# Side-chain changes in a minibinder for a bacterial AraC family regulator

The target is a bacterial AraC family transcriptional regulator.

Target sequence: MSDITSSSLDESFIQKTIKTVEEHIENPQFSVEELSSIIGMSRSNLYNKLMSITGSSPSEFIRIIRLKKSLKLLEKTQMTVAEVAYKVGFNTPKIFTHYFKEEYKMTPTEYRKQKEQSPQS

Starting binder sequence: STIRVRLRDFAPGGAIPIEVEVNGQVREVEVKLPDIPDLTEEDVPGLLDPLADEAIRKVAAQLPLSDEEMDELFEELKRVLAQNLERIRRARRR

Folding the sequences together gives this model.
């Protein structure tokens, strides 16, 4: 019973947090400070809760959401890599490309080419 | 609570030694710049959150902090890092 209840509350918290990040995704100045303020938690409490549920700090969580959104833009639009970087809230394409490669083990350009070769899956 | 943060002399490999004092207890941690060649002034602000995040993790591993102390330390880390962007940019060149 408690595991089911705890899992449901955790899922609700995560979905609210994701939605909040997505609503501010284009703003490169949207940070842990703003996220904690909107969610209504101290930065420490947000850190501890996200780390416990996801294994990610709040700053990592925001970045992962931005990177996941970039995948859809690379697949579904003709935006340049630089345009995608800015659209998902990175301050420069160089920083975007670095973290994209760290997360997905390929560059944004390589990802787009891979998806053009395998569009169904 | 009394929290002070100071960047120390640079270390090899892009390491940034950070001295942290919390209520008289002093610790030093090192954070590393991501391996990104040819950082520009426009790039470095995008590293503030990752650098502060690494620093708070390393301090918290060495020094028990209350929730309030963690919040105050996070604010001070970001402030000091933001004040030192050019020093941070140059740290990668070692």
């Amino acid at each position: 019973m408690s595991d089911i209840t705890s899992s449901s509350l955790d899922e609700s918290f995560i979905q609210k947090t994701i939605k909040t990040v997505e609503e501010h995704i284009e703003n490169p100045q949207f940070s842990v400070e703003e996220l904690s303020s909107i969610i209504g938690m101290s930065r420490s409490n947000l850190y501890n809760k996200l780390m416990s549920i996801t294994g990610s700090s709040p700053s990592e969580f925001i970045r992962i959401i931005r990177l996941k959104k970039s995948l859809k833009l690379l697949e579904k639009t003709q935006m340049t890599v630089a345009e995608v970087a800015y659209k998902v809230g990175f301050n420069t394409p160089k920083i975007f490309t670095h973290y994209f490669k760290e997360e997905y083990k390929m560059t944004p350009t390589e990802y787009r080419k891979q998806k053009e070769q395998s569009p169904q899956s | 609570s009394t929290i002070r943060v100071r960047l120390r002399d640079f270390a090899p490999g892009g390491a940034i030694p950070i001295e942290v004092e919390v209520n008289g207890q002093v610790r030093e941690v090192e954070v590393k710049l991501p391996d990104i060649p040819d950082l520009t002034e426009e790039d470095v602000p995008g590293l503030l959150d990752p650098l502060a995040d690494e620093a708070i993790r390393k301090v918290a591993a060495q020094l028990p902090l209350s929730d309030e102390e963690m919040d105050e330390l996070f604010e001070e880390l970001k402030r000091v890092l933001a004040q030192n962007l050019e020093r941070i940019r140059r740290a990668r060149r070692r």

All complexes here are computed models, and all binding outcomes are predictions drawn from them, not measurements.

## Around target K94 and E60

The first candidate, I36R in a binder loop, underperforms the starting design in silico and is dropped. Isoleucine rests against target K94 and H98, while arginine hydrogen-bonds to the K94 backbone and loses H98. The new bond probably does not repay the lost nonpolar contact and the positive charge placed beside a lysine.

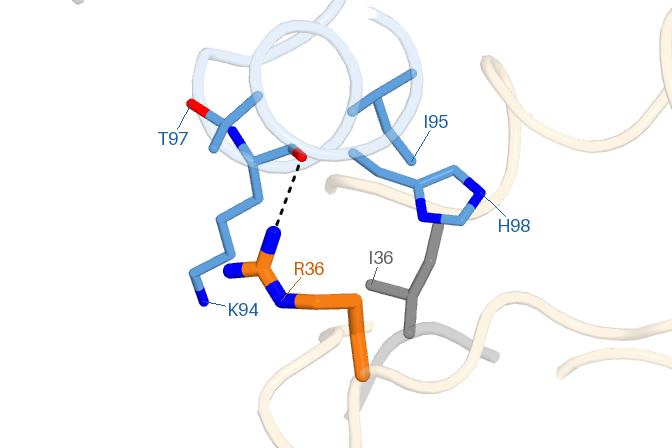
I36R beside target K94, I95, T97 and H98, with the old side chain gray, the new one orange and target residues blue. Here and below, any dashes link polar atoms that lie close in one sampled model; only those that persist from model to model count as bonds in the text.

With P50D and R57E in the binder's first helix, the modelled interaction gets much weaker. Position 50 all but leaves target Y99, and position 57 gives up its salt bridge to target E60. The pose shifts, bringing the new glutamate against target Y47, S57, P58 and S59. Charge reversal is a plausible cause, though the changes are not separated.

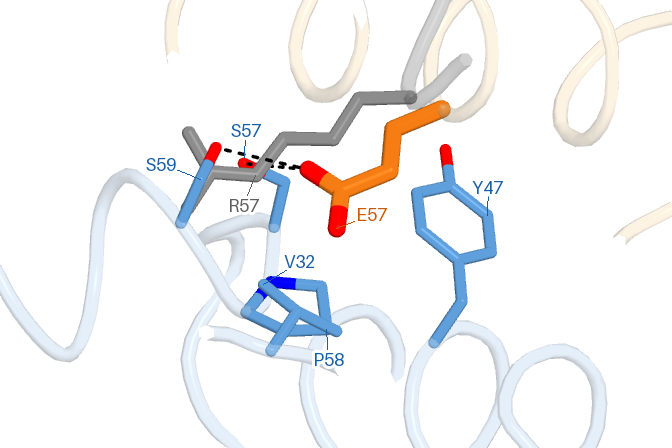
R57E with target V32, Y47, S57, P58 and S59, the old binder overlaid on the new pose.

D43Q with R57L, in the same helix, is predicted to be strongly deleterious. Glutamine still touches target T92 but lacks the aspartate's hydrogen bond to it and salt bridge to target K94. Leucine meets target M51 instead of pairing with E60. Either lost charge pair could matter, and the starting design remains the baseline.

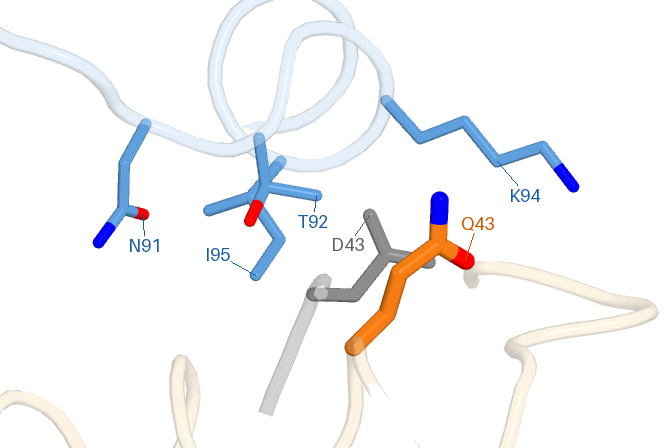
D43Q with target N91, T92, K94 and I95.

## The first helix, from target F90 to E60

The candidate combining G46F in the first helix and D67E in the second outperforms the baseline in silico and replaces it. Glycine hardly reaches the target, whereas phenylalanine lies against target P28, F90, N91 and I95. Binder E67 hydrogen-bonds to target S44 through its backbone. Covering a largely nonpolar patch is the likelier source of the gain, although neither change is tested alone.

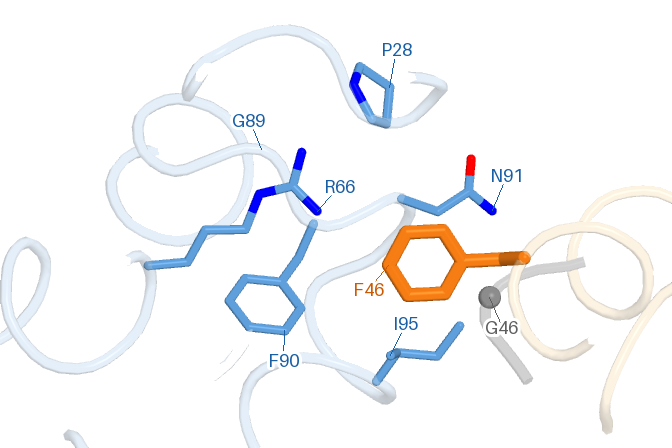
G46F among target P28, R66, G89, F90, N91 and I95.

R57Y on its own makes the modelled interaction far weaker. Tyrosine touches target M51 but cannot form the salt bridge to E60, and binder D71 also loses a hydrogen bond to target S44. Glutamate, leucine and tyrosine at 57 all accompany large losses, suggesting that the positive charge matters.

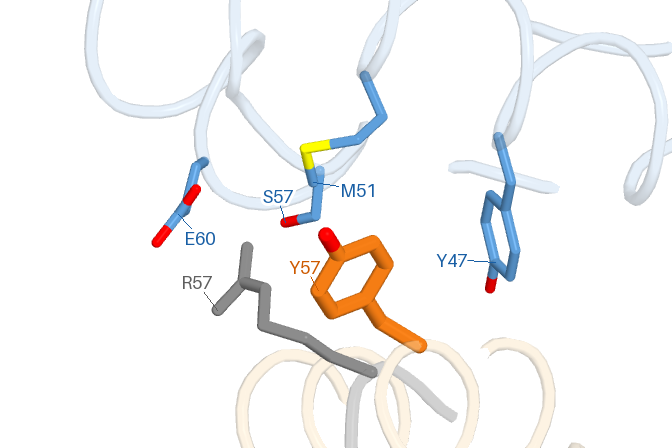
R57Y with target Y47, M51, S57 and E60.

L51I in the first helix and R89A in the second are together predicted to be beneficial, and both enter the baseline. Neither position has a lasting target contact before or after, so the contacts do not explain the gain.

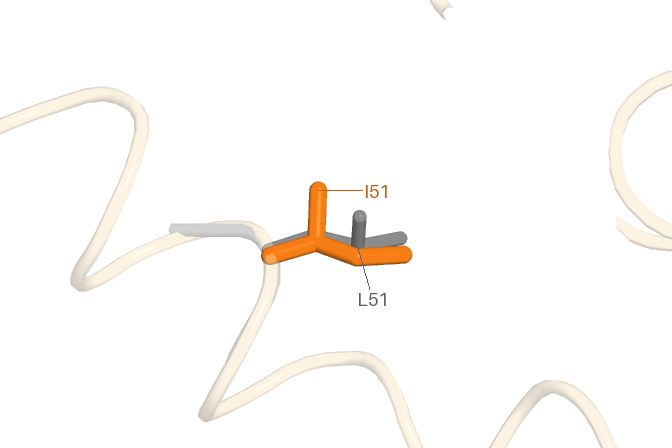
L51I, with no target residue near enough to be drawn.

Next comes P50S, which outperforms the baseline in silico and is carried forward. Proline sits against target S59, while serine only grazes S59, R63 and Y99. Removing a mid-helix proline may let the helix settle better, consistent with binder F46 gaining contact with target F90 and I95. That cannot be the whole story for any replacement, since aspartate here was part of a large loss.

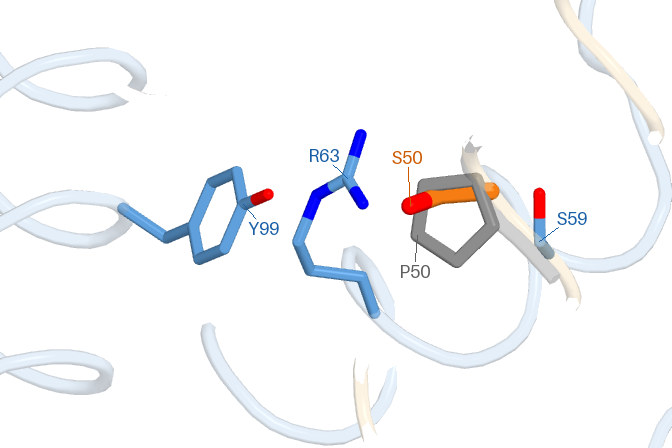
P50S near target S59, R63 and Y99.

Pairing I36Y with F46K is predicted to be highly deleterious. Tyrosine keeps target K94 and I95 but loses H98. Lysine hydrogen-bonds to target T92 and stays beside N91, but leaves P28, F90 and I95. A charged tip seems a poor substitute for a ring there, though both changes may contribute.

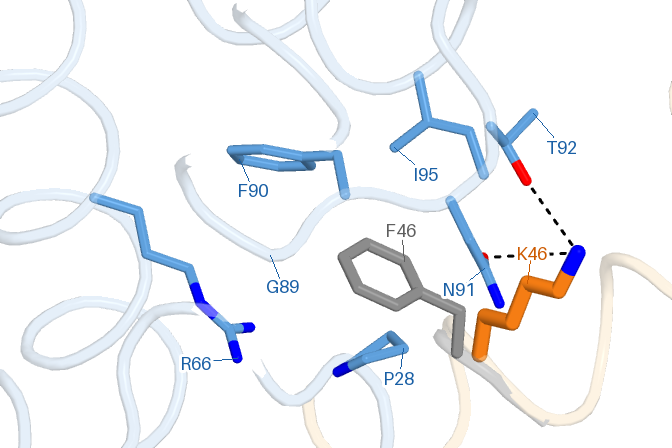
F46K among target P28, R66, G89, F90, N91, T92 and I95.

## The face around target R43, S44 and Y47

L48G in the first helix with K78D in the second is predicted to be neutral, so the baseline stands. Position 48 has no stable target contact either way. At 78, aspartate turns a like-charge approach to target R43 into a salt bridge, without an overall gain.

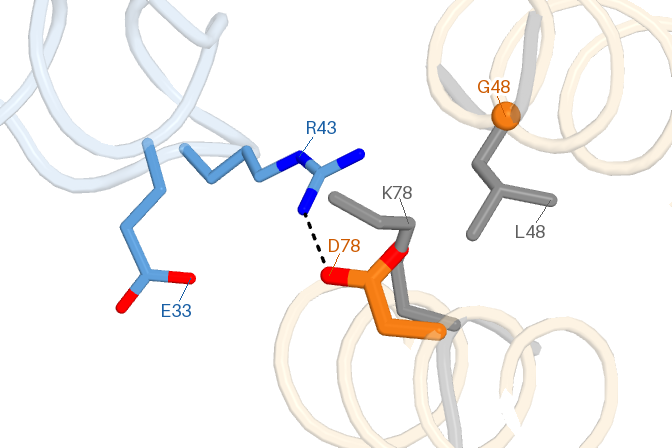
The K78D and L48G candidate, with target E33 and R43.

When K78D is combined with I56F in the first helix, the modelled interaction again stays about level, and neither is kept. Phenylalanine meets target Y47 as isoleucine does. Binder D78 bridges to R43 but also lies near the acidic target E33, which may offset the benefit.

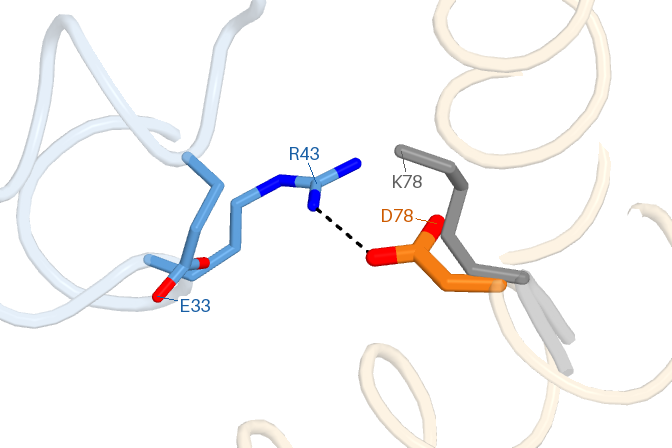
K78D with target E33 and R43.

D71P, in the second helix, underperforms by a wide margin in silico. Aspartate hydrogen-bonds to both the side chain and the backbone of target S44, whereas proline merely touches it. Proline may also distort the helix, which would fit distant losses such as binder F46 leaving target P28.

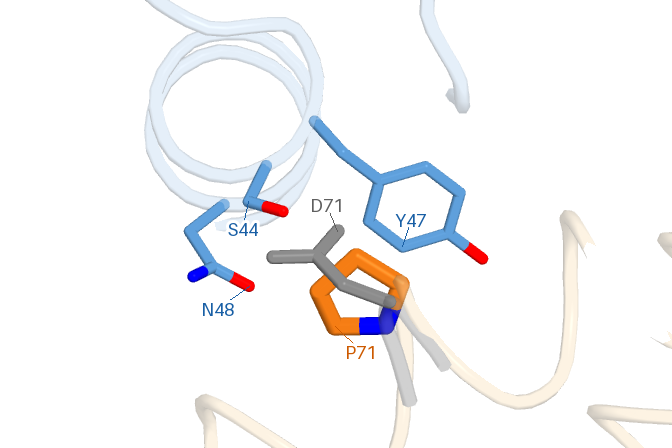
D71P with target S44, Y47 and N48, the old binder overlaid on the new pose.

The modelled interaction gets weaker with I36V in the loop and M70Q in the second helix. Valine retains target K94, I95 and H98. Methionine lies across target S44, Y47 and N48, and glutamine trades these for a hydrogen bond to R43. Binder I56 and F74 also lose Y47, so suspicion falls on uncovering that ring.

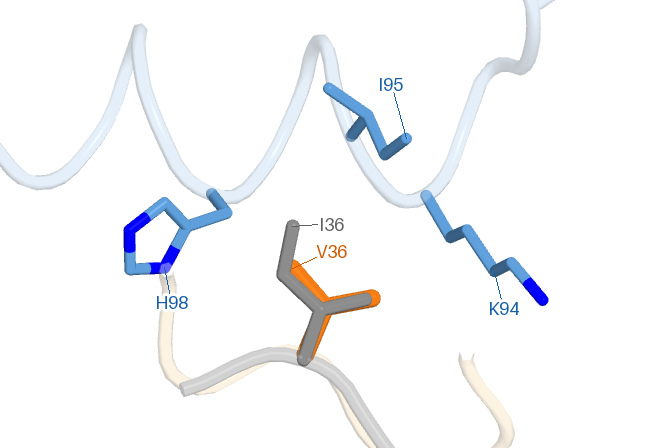
I36V with target K94, I95 and H98.

For D53Y in the first helix plus E67S, the prediction is strongly deleterious. Binder D53 forms a salt bridge with target R43 and hydrogen bonds with S57 and S59. Tyrosine makes none of these, leaning instead on target V32, Y47, S57 and P58. Position 67 keeps its backbone bond to S44, so the lost polar network is the more probable cause.

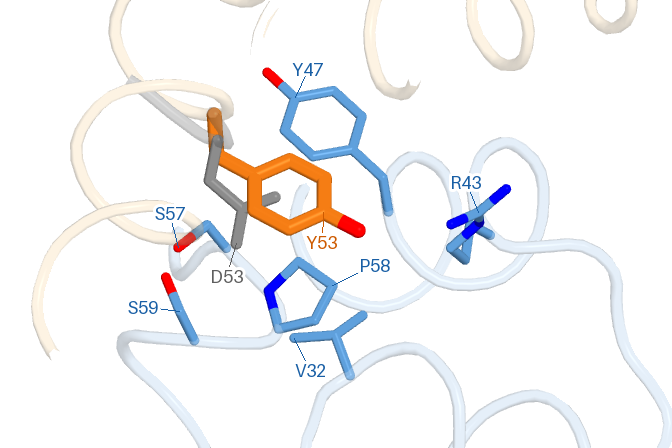
D53Y among target V32, R43, Y47, S57, P58 and S59.

I56T alone falls far below the baseline in silico. The smaller, polar threonine loses target Y47 and scarcely reaches R43, while binder D53 loses contact with target Y47 and S57. Since phenylalanine was tolerated alongside K78D, position 56 appears to need nonpolar bulk.

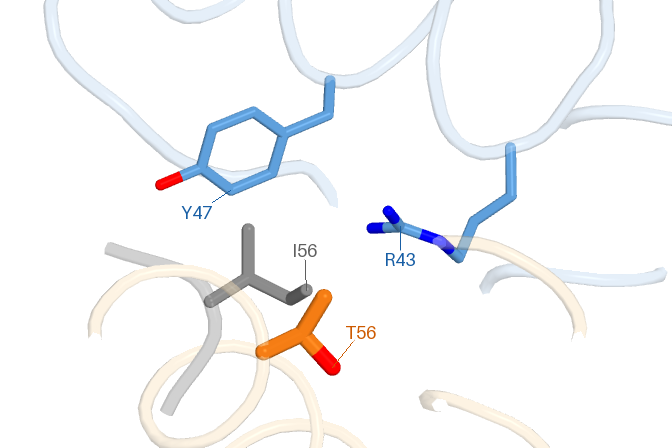
I56T with target R43 and Y47.

## The surface around target I95

Together, I36R and F46M are predicted to be deleterious. Arginine again bonds to the backbone of target K94, this time keeping H98 but losing I95. Methionine holds target F90, N91 and I95 but misses P28. I36R already underperformed alone, so methionine's share is uncertain.

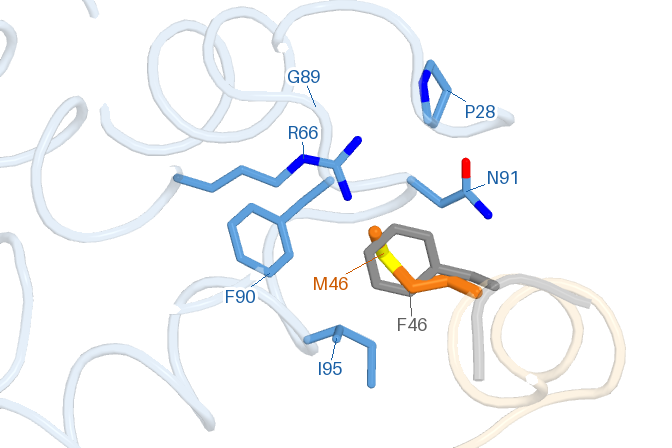
F46M among target P28, R66, G89, F90, N91 and I95.

By itself, I36V is predicted to be neutral and is not adopted. Valine reaches target K94, I95 and H98 just as isoleucine does, so a smaller branched side chain seems sufficient. This points to M70Q as the cause of the earlier pair's loss.

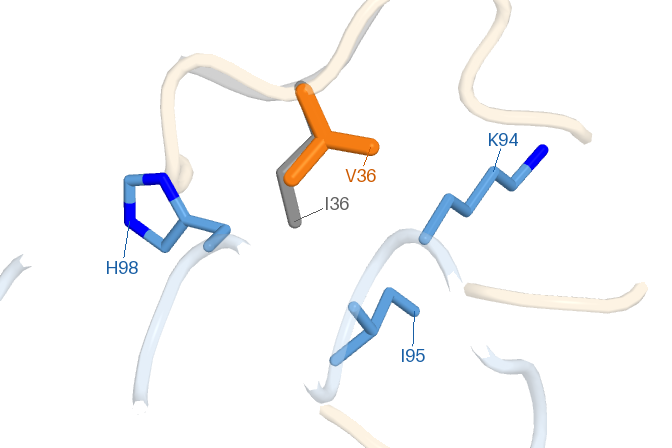
I36V on its own, with target K94, I95 and H98.

L39I in the loop with E54K in the first helix performs on a par with the baseline in silico, and is also left out. Position 39 loses target I95 and only brushes K94. Lysine at 54 removes a like-charge approach to target E60 but finds no lasting partner. The effects may be small or may cancel.

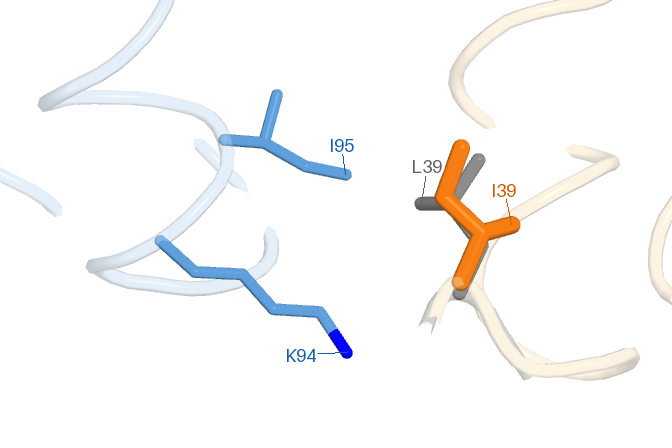
L39I with target K94 and I95.

F46S with F74M, in the second helix, leaves the modelled interaction much weaker. Serine hydrogen-bonds to target N91 and still touches I95, but gives up P28 and F90. Methionine keeps target R43 and Y47 and adds S44. The lost ring at 46 is the likelier explanation, though it is not isolated.

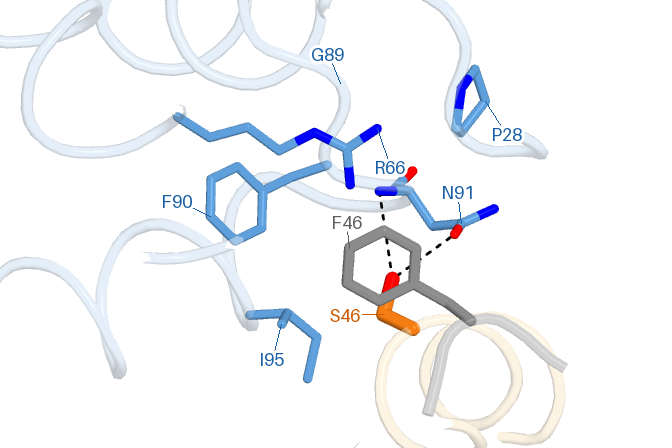
F46S among target P28, R66, G89, F90, N91 and I95.

## The whole interface

The best design carries G46F, P50S, L51I, D67E and R89A. It far outperforms the starting design in silico, and its interface is predicted with confidence.

Final binder sequence: STIRVRLRDFAPGGAIPIEVEVNGQVREVEVKLPDIPDLTEEDVPFLLDSIADEAIRKVAAQLPLSEEEMDELFEELKRVLAQNLERIARARRR

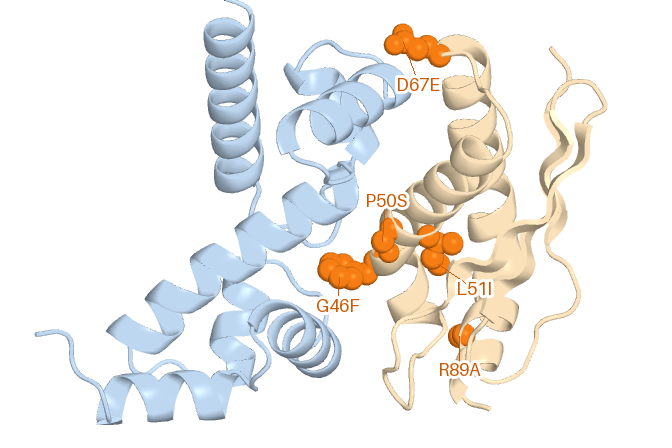
The final complex, with the target pale blue, the binder pale orange and side chains that differ from the start as orange spheres.

The predictions favor a binder that covers two largely nonpolar areas. Around target P28, F90 and I95, they favor phenylalanine at binder 46, with isoleucine or valine at 36 reaching toward H98. Around target Y47, they favor a bulky nonpolar residue at binder 56 and methionine at 70, with F74 alongside.

The favored polar anchors are binder R57 against target E60, binder D71 against target S44 and, on less direct evidence, binder D53 against target R43, S57 and S59. Serine is preferred to proline at binder 50.

The models argue against proline at 71, arginine at 36, loss of the positive charge at 57, and polar replacements at 56 and probably 46 and 70. In these candidates, a new hydrogen bond does not make up for lost nonpolar contact, and a salt bridge from binder 78 brings no predicted gain.